The target is a GIY-YIG domain-containing protein from Caudoviricetes.

Target sequence: MDSDSNAGVYVLRLEHGKWYVGYSADLAHRLDRHTRGGGAAGWTRTHKVLEVYAVVRGVGKDYEREATLSLMRQCGWENVRGAGWCCEYLAHPPKALRS

Starting nanobody, numbered sequentially along the chain: QVQLQESGGGLVQAGGSLRLSCAASGRTISRGSMGWFRQAPGTEREFVAAILALVDTKYYADSVKGRFTISIDKAKNTVYLQMNSLKPEDTAVYYCAAYRYSPSGGDKTYWGQGTQVTVSS

In silico complex, binder last:
């Protein structure tokens, strides 16, 4: 009996000092795919997954966005993708990083 | 292996404050995520708050936003829940949780034993 949501937000540590933040309604399945190399997005295909760094169950896409922005501030926006910032190339820092 | 030890629960009057603590052993909380959940009798365990340690990203259930604050003391390997403006509906057993993932072991949530918070009117 598991009252916890299978849904949540996860953070992947990738090659080359890169990071990915994602959301899934089925965390176990999504994390298994990432660690086995299946179903990877372009960013995680270019920068291979080294580890699942963190997971937060029972939260939604608002948390995915906040976690992505926070990680961008700490590690550099060029090194992080997630939420609505999924393109491998970003010409400018996301405007949401201004605080 | 992760062991979680909660403390700080008790009886408090409505409008009062408590701070819950959760000491983690067996792994550092400087990486990964920690959270608080609660369960009142006859209800499902519900999410209260979570934090990603590295980036200090915090998330709260709507019912506690503005009243509760989650925080981490990395040196003590301890996560806290500061509960202000307590209401009788906050009465519950509060559980600390830690998430762990490994390729060989899969995902796993570790729970503390729980600490009772009772808010009297």
């Amino acid at each position: 009996m598991d009252s916890d949501s299978n849904a949540g937000v996860y953070v992947l540590r990738l090659e080359h000092g890169k990071w990915y933040v994602g959301y899934s309604a089925d965390l176990a399945h999504r994390l298994d795919r990432h660690t086995r190399g299946g179903g990877a997005a372009g960013w995680t295909r270019t920068h291979k997954v080294l580890e699942v760094y963190a997971v937060v169950r029972g939260v939604g896409k608002d948390y995915e966005r906040e976690a992505t922005l926070s990680l961008m501030r700490q590690c550099g926006w060029e090194n992080v993708r997630g939420a609505g910032w999924c393109c491998e190339y970003l010409a400018h820092p996301p405007k949401a990083l201004r605080s | 292996q992760v062991q979680l030890q909660e403390s700080g629960g008790g009886l408090v009057q409505a409008g009062g404050s408590l701070r819950l603590s959760c000491a983690a052993s067996g792994r550092t909380i400087s990486r990964g995520s920690m959270g608080w959940f609660r369960q009142a009798p006859g209800t499902e365990r519900e999410f209260v708050a979570a934090i990603l340690a590295l980036v200090d990203t915090k998330y709260y259930a709507d019912s506690v936003k503005g009243r509760f604050t989650i925080s981490i003391d990395k040196a003590k390997n301890t996560v806290y829940l500061q509960m202000n403006s307590l209401k009788p509906e906050d009465t519950a057993v509060y559980y600390c949780a830690a998430y762990r993932y490994s390729p060989s072991g899969g995902d796993k949530t570790y729970w503390g034993q729980g600490t009772q918070v009772t808010v009297s009117s």

All structures and outcomes here are computed predictions, with no affinity measurements behind them.

The first round makes two swaps in the nanobody, Arg31→Trp in CDR1 and Leu52→Val in CDR2. Arg31 forms a salt bridge with target Glu51, close to the like charge of target Arg13, and Leu52 rests against target Val11. Predicted affinity is far lower, so the starting sequence remains the working design. The variant cannot be placed reliably on the target. Losing the charge pair or shortening the hydrophobic side chain could each be responsible.

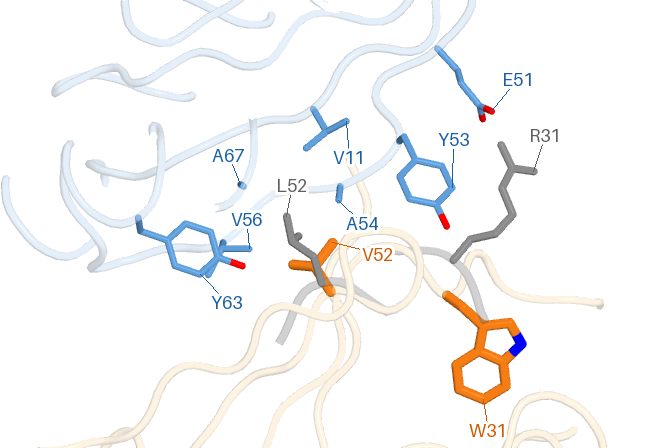
Arg31→Trp and Leu52→Val near target Val11, Glu51 and Tyr53, with old side chains gray, new ones orange and target residues blue. In every panel, a dashed line is a polar contact in that particular model; the text counts only contacts that most of the models share.

The second round tries Tyr59→Pro in CDR2, where the tyrosine lies against target Tyr63. The variant is predicted to bind much more tightly and becomes the working design. Proline touches both Tyr63 and Val59 of the target. Nearby, binder Ala50, Leu52 and Leu54 gain contacts with target Val56, Ala54 and Leu71, respectively, although binder Val55 leaves Leu71. The compact, rigid ring probably lets CDR2 settle more snugly onto this hydrophobic surface.

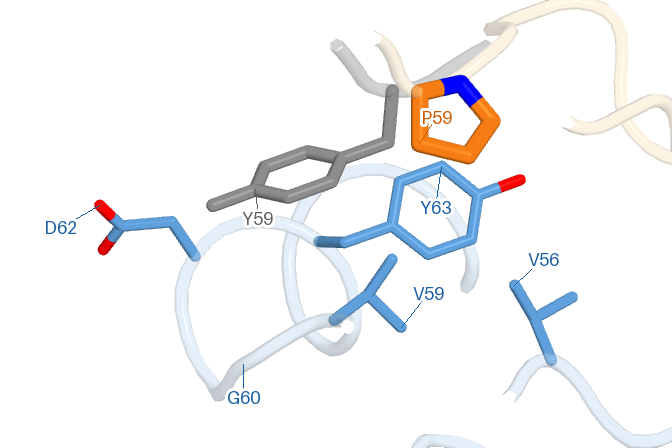
Tyr59→Pro beside target Val56, Val59 and Tyr63.

Round three combines Leu54→Ile with the reversal Pro59→Tyr. In CDR2, Leu54 sits among target Trp19, Tyr53 and Leu71, while Pro59 meets target Val59 and Tyr63. Predicted affinity decreases sharply, and neither swap is kept. Isoleucine gains a backbone hydrogen bond to target Gln74 but misses Leu71, and tyrosine keeps the proline's partners. Since tyrosine already did much worse than proline, the reversal may account for the drop without any harm from isoleucine.

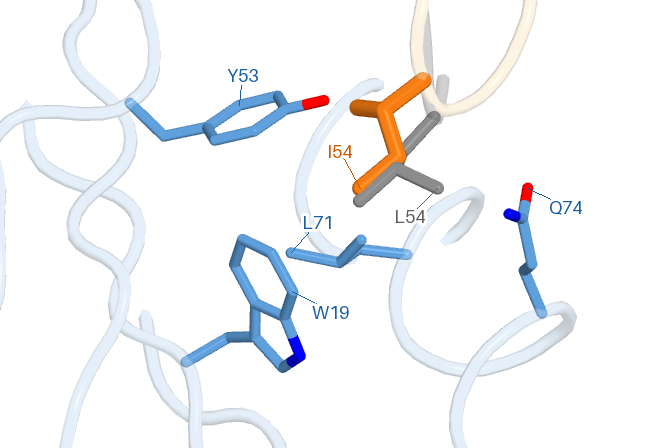
Leu54→Ile among target Trp19, Tyr53, Leu71 and Gln74.

Next come Ser33→Trp in CDR1 and Thr57→His in CDR2. Ser33 hydrogen-bonds to the backbone of target Val55. Thr57 leans on target Tyr63 and Glu66, with a backbone hydrogen bond to the former. The pair is expected to reduce affinity greatly and is dropped. No dependable binding arrangement emerges. Both swaps put a ring in place of a small hydroxyl side chain, so crowding is plausible at either site.

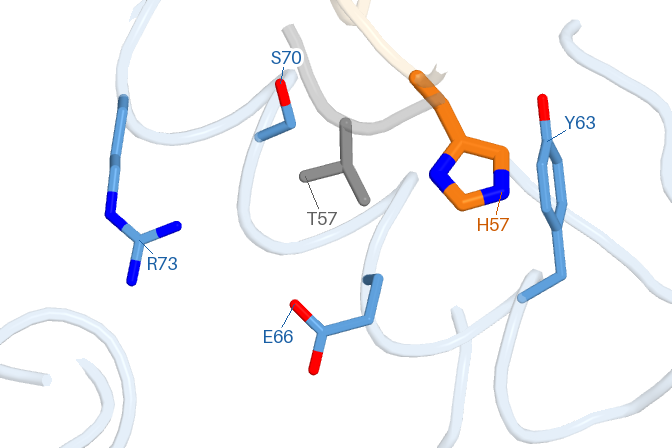
Thr57→His near target Tyr63, Glu66 and Ser70.

Round five changes neighbors in CDR2, Val55→Ser and Asp56→Ile. Binder Val55 touches target Ala67, while Asp56 hydrogen-bonds to target Ser70 through both backbone and side chain and forms a salt bridge with target Arg73. Predicted affinity is much lower, leaving the working design as it was. The model is unsure where this variant sits. The swaps make a hydrophobic contact polar and a polar contact hydrophobic, which may mismatch this target helix.

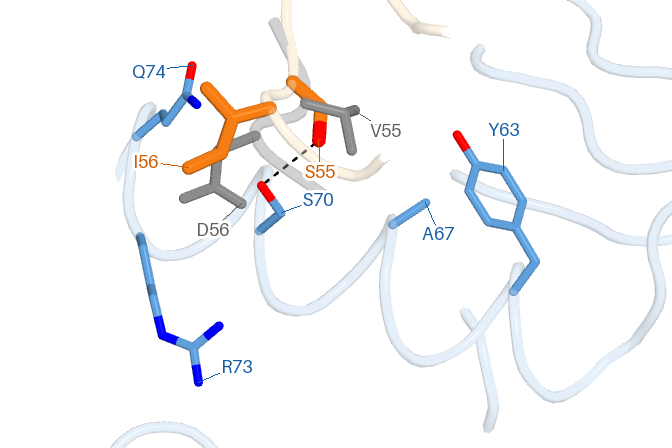
Val55→Ser and Asp56→Ile facing target Ala67, Ser70 and Arg73.

In round six, Pro59→Val accompanies Asp107→Gln in CDR3. The proline contacts target Val59 and Tyr63, and the aspartate pairs with target Arg57. This variant is predicted to bind far more weakly and is set aside. Valine retains the proline's partners, but binder Ala50 and Leu52 lose target Val56. Glutamine gives up the salt bridge and only grazes target Leu27, Ala28, Val55 and Arg57. A shifted CDR2 and a lost charge pair with nothing to replace it may both contribute.

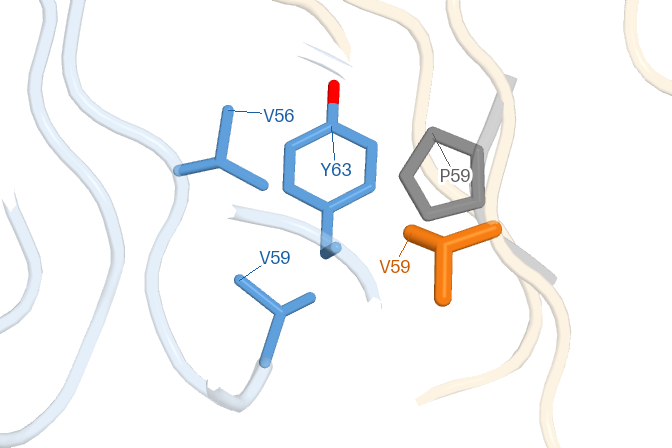
Pro59→Val beside target Val56, Val59 and Tyr63.

Round seven tests Leu52→Thr with Tyr101→Met. Leu52 now contacts target Ala54, Val56 and Tyr63. Tyr101, in CDR3, lies against target Leu31, Thr35 and Val52 and hydrogen-bonds to Thr35. Predicted affinity is about the same, and the swaps are not adopted. Threonine trades hydrophobic packing for a hydrogen bond to Tyr63, while methionine keeps only Val52. New contacts elsewhere, including binder Phe37 against target Arg57, may offset the losses.

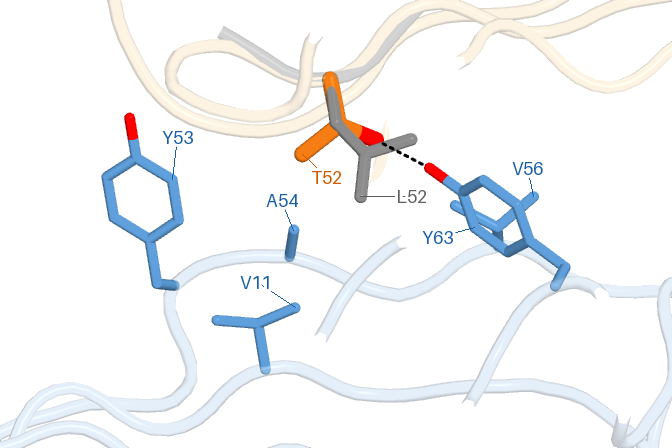
Leu52→Thr near target Ala54, Val56 and Tyr63.

Round eight makes the single swap Asp56→Asn, at the CDR2 residue that bonds to target Ser70 and Arg73. Predicted affinity is essentially unchanged, and aspartate stays. Asparagine preserves the backbone hydrogen bond to Ser70 but loses the side-chain bond and the salt bridge. The charge therefore seems dispensable, at least when a polar residue of similar shape replaces it.

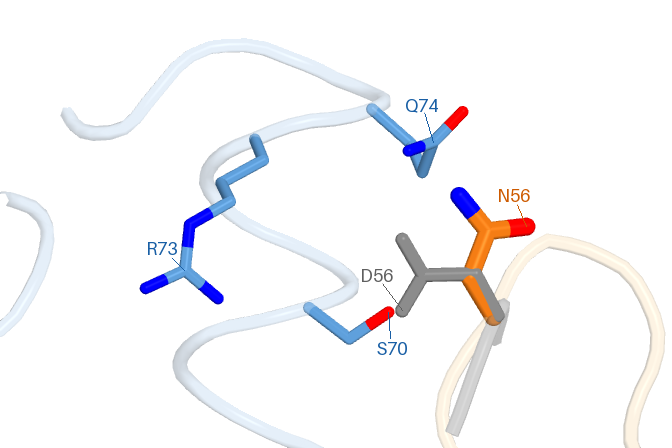
Asp56→Asn beside target Ser70, Arg73 and Gln74.

Round nine pairs Leu54→Met with Pro59→Trp. The leucine contacts target Trp19, Tyr53 and Leu71, and the proline contacts target Val59 and Tyr63. Predicted affinity decreases, so the pair is discarded. Tryptophan spreads across target Val56, Tyr63, Glu66 and Ala67, while methionine holds only Tyr53, through packing and a backbone hydrogen bond. The bulky indole may push CDR2 out of position, though the effects of the swaps cannot be separated.

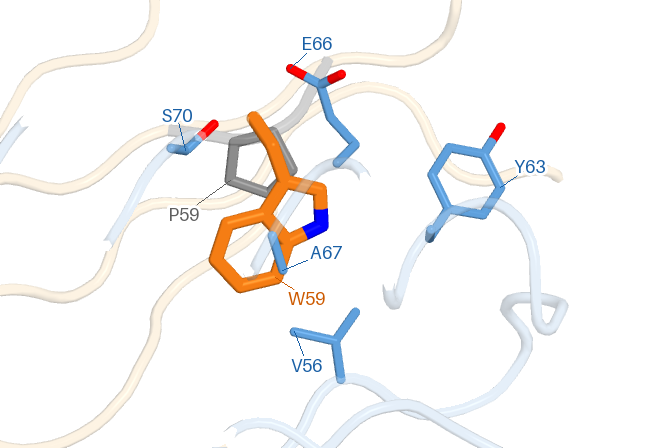
Pro59→Trp near target Val56, Tyr63, Glu66 and Ala67, with the old binder overlaid on the new pose.

Round ten introduces Val55→Thr in CDR2 and Pro103→Arg in CDR3. The valine touches target Ala67, whereas the proline has no lasting contact with the target. Together they are expected to enhance affinity, and both enter the working design. Threonine lies against target Ser70 and Leu71, binder Leu52 returns to target Val11, and Arg103 finds no consistent partner. Threonine keeps valine's branched shape while adding a hydroxyl, which may suit this partly polar spot, but neither swap is tested alone.

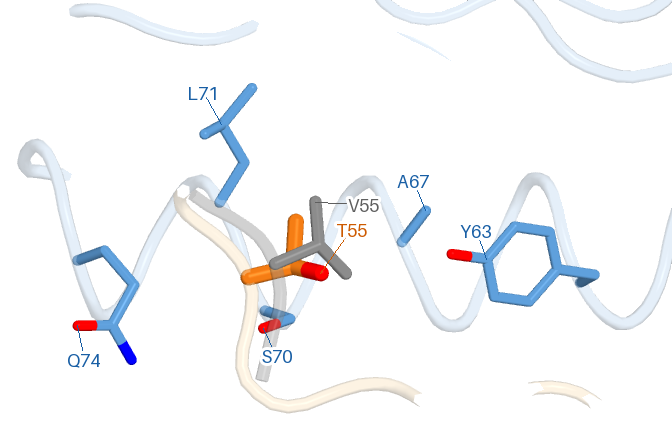
Val55→Thr along target Ala67, Ser70 and Leu71.

Round eleven revisits Leu54→Met, this time with Asp107→Leu. Leu54 still sits among target Trp19, Tyr53 and Leu71, and Asp107 still pairs with target Arg57. Predicted affinity increases, and both swaps are carried forward. Methionine keeps the same neighbors, while Leu107 exchanges the salt bridge for packing against target Ala28, Leu31 and Val55. Binder Tyr101 also gains a hydrogen bond to target Asp32. Covering a hydrophobic patch that glutamine barely reached is a plausible source of the gain, although methionine may share the credit.

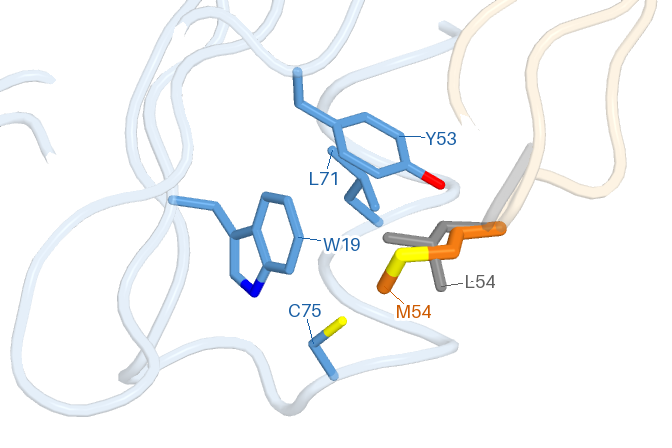
Leu54→Met among target Trp19, Tyr53 and Leu71.

The swaps in round twelve are Arg31→Leu in CDR1 and Tyr99→Leu in CDR3. Arg31 pairs with target Glu51 and rests on target Tyr53, while Tyr99 lies over target Val55 and Arg57. The variant is predicted to bind more weakly and is not retained. Leucine at 99 keeps the tyrosine's partners, but leucine at 31 makes no stable contact. The missing arginine interactions are the more visible explanation, though the smaller side chain at 99 could also matter.

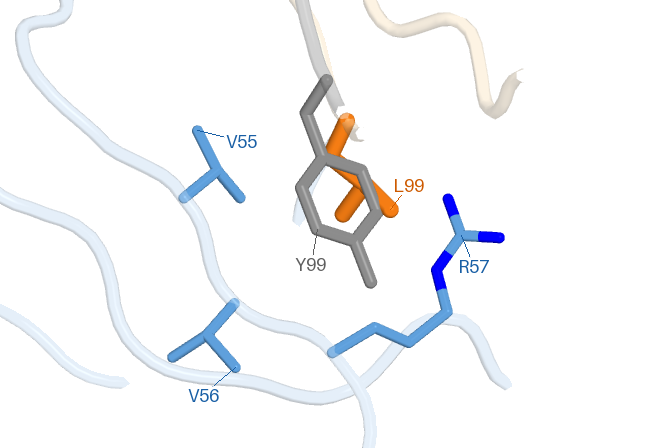
Tyr99→Leu over target Val55, Val56 and Arg57.

Round thirteen tries Leu52→Phe and Tyr101→Asn. Leu52 touches target Val11. Tyr101 contacts target Leu31, Thr35 and Val52, with hydrogen bonds to Asp32 and Thr35. Predicted affinity is far lower, and the working design stands. Phenylalanine reaches target Val11, Tyr53 and Ala54, asparagine keeps only Val52, and binder Phe37, Phe47 and Asp56 all lose contacts. Methionine at 101 lost similar packing without an overall penalty, so the cause may instead be asparagine's polarity, the newer Asp32 bonds being lost, or crowding by phenylalanine.

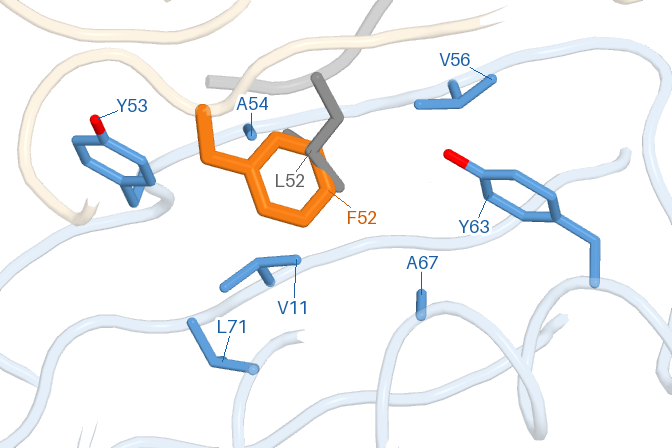
Leu52→Phe near target Val11, Tyr53 and Ala54.

Round fourteen makes Arg103→Pro and Thr109→Asp in CDR3. In the working design, Arg103 now hydrogen-bonds to the backbone of target Thr35, and Thr109 to target Arg57. Predicted affinity hardly moves, so neither swap is taken up. Proline merely brushes target Arg36, while aspartate lies against Arg57 and forms a salt bridge with it. A gain may cancel a loss, or both positions may simply be tolerant.

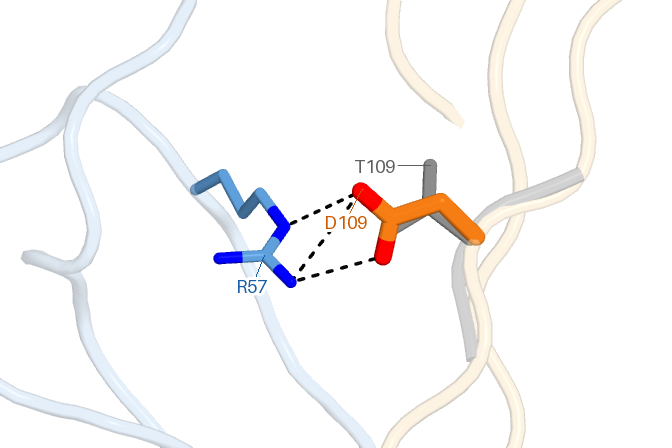
Thr109→Asp beside target Arg57.

In round fifteen, Arg31→Pro joins Leu107→Tyr. The arginine contacts target Glu51 and Tyr53, and the leucine covers target Ala28, Leu31 and Val55. These swaps are expected to reduce affinity and are left out. Pro31 has no persistent partner, and Tyr107 gains target Leu27 but leaves Val55. Losing the Glu51 salt bridge again coincides with a decline, although tyrosine may also fit its patch less well.

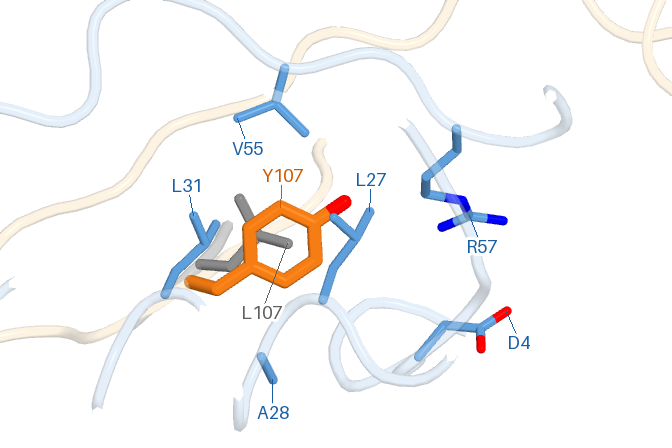
Leu107→Tyr near target Leu27, Ala28, Leu31 and Val55.

Round sixteen combines Ser30→Phe in CDR1 with Thr109→Asn in CDR3. Ser30 only skims target Tyr53, and Thr109 hydrogen-bonds to target Arg57. Predicted affinity is lower, and the pair is rejected. Asparagine maintains the hydrogen bond, phenylalanine finds no steady partner, and binder Thr57 loses its hydrogen bond to target Glu66. These small contact changes do not clearly explain the result.

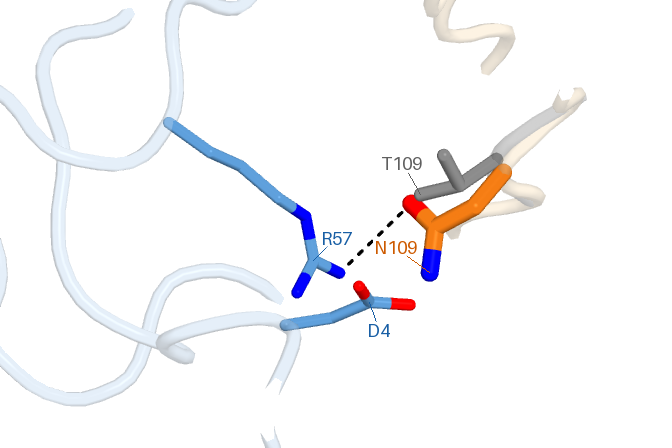
Thr109→Asn near target Asp4 and Arg57.

The best design overall comes from round eleven and carries Leu54→Met, Val55→Thr, Tyr59→Pro, Pro103→Arg and Asp107→Leu. It is predicted to bind much more tightly than the starting nanobody, with a confidently modelled interface.

Final sequence: QVQLQESGGGLVQAGGSLRLSCAASGRTISRGSMGWFRQAPGTEREFVAAILAMTDTKPYADSVKGRFTISIDKAKNTVYLQMNSLKPEDTAVYYCAAYRYSRSGGLKTYWGQGTQVTVSS

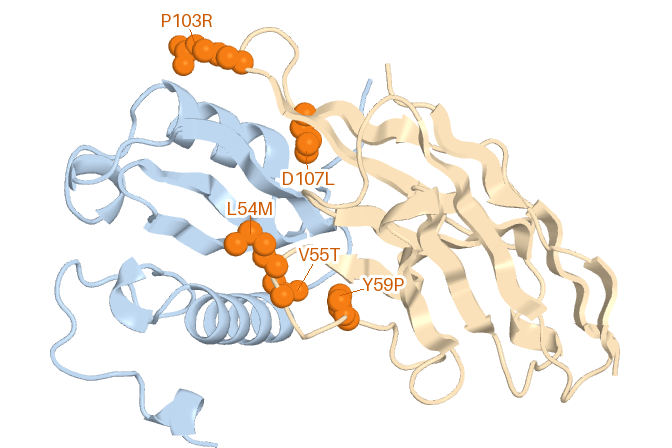
The final complex, with the target pale blue, the binder pale orange and side chains that differ from the start as orange spheres.

For this target, the predictions favor a binder that covers its hydrophobic patches with well-fitting side chains and supplies polar partners around them. The clearest preference is proline at binder position 59, against target Val59 and Tyr63. The rest of CDR2 does well with leucine at 52 on target Val11, methionine at 54 among target Trp19, Tyr53 and Leu71, and threonine at 55 beside target Ser70. Position 56 accepts aspartate or asparagine.

In CDR3, the predictions favor leucine at 107 on target Ala28, Leu31 and Val55, flanked by tyrosines at 99 and 101, though methionine at 101 is tolerated in one pairing. Threonine at 109 provides a polar partner for target Arg57, as does aspartate. In CDR1, arginine at 31 appears worth keeping opposite target Glu51, since every variant without it has lower predicted affinity.

The changes to avoid are tyrosine, valine or tryptophan at 59, rings at the small polar positions 33 and 57, serine at 55 with isoleucine at 56, and phenylalanine at 52 with asparagine at 101. Apart from the comparison of proline with tyrosine at 59, these warnings rest on paired swaps and are less certain for any one residue.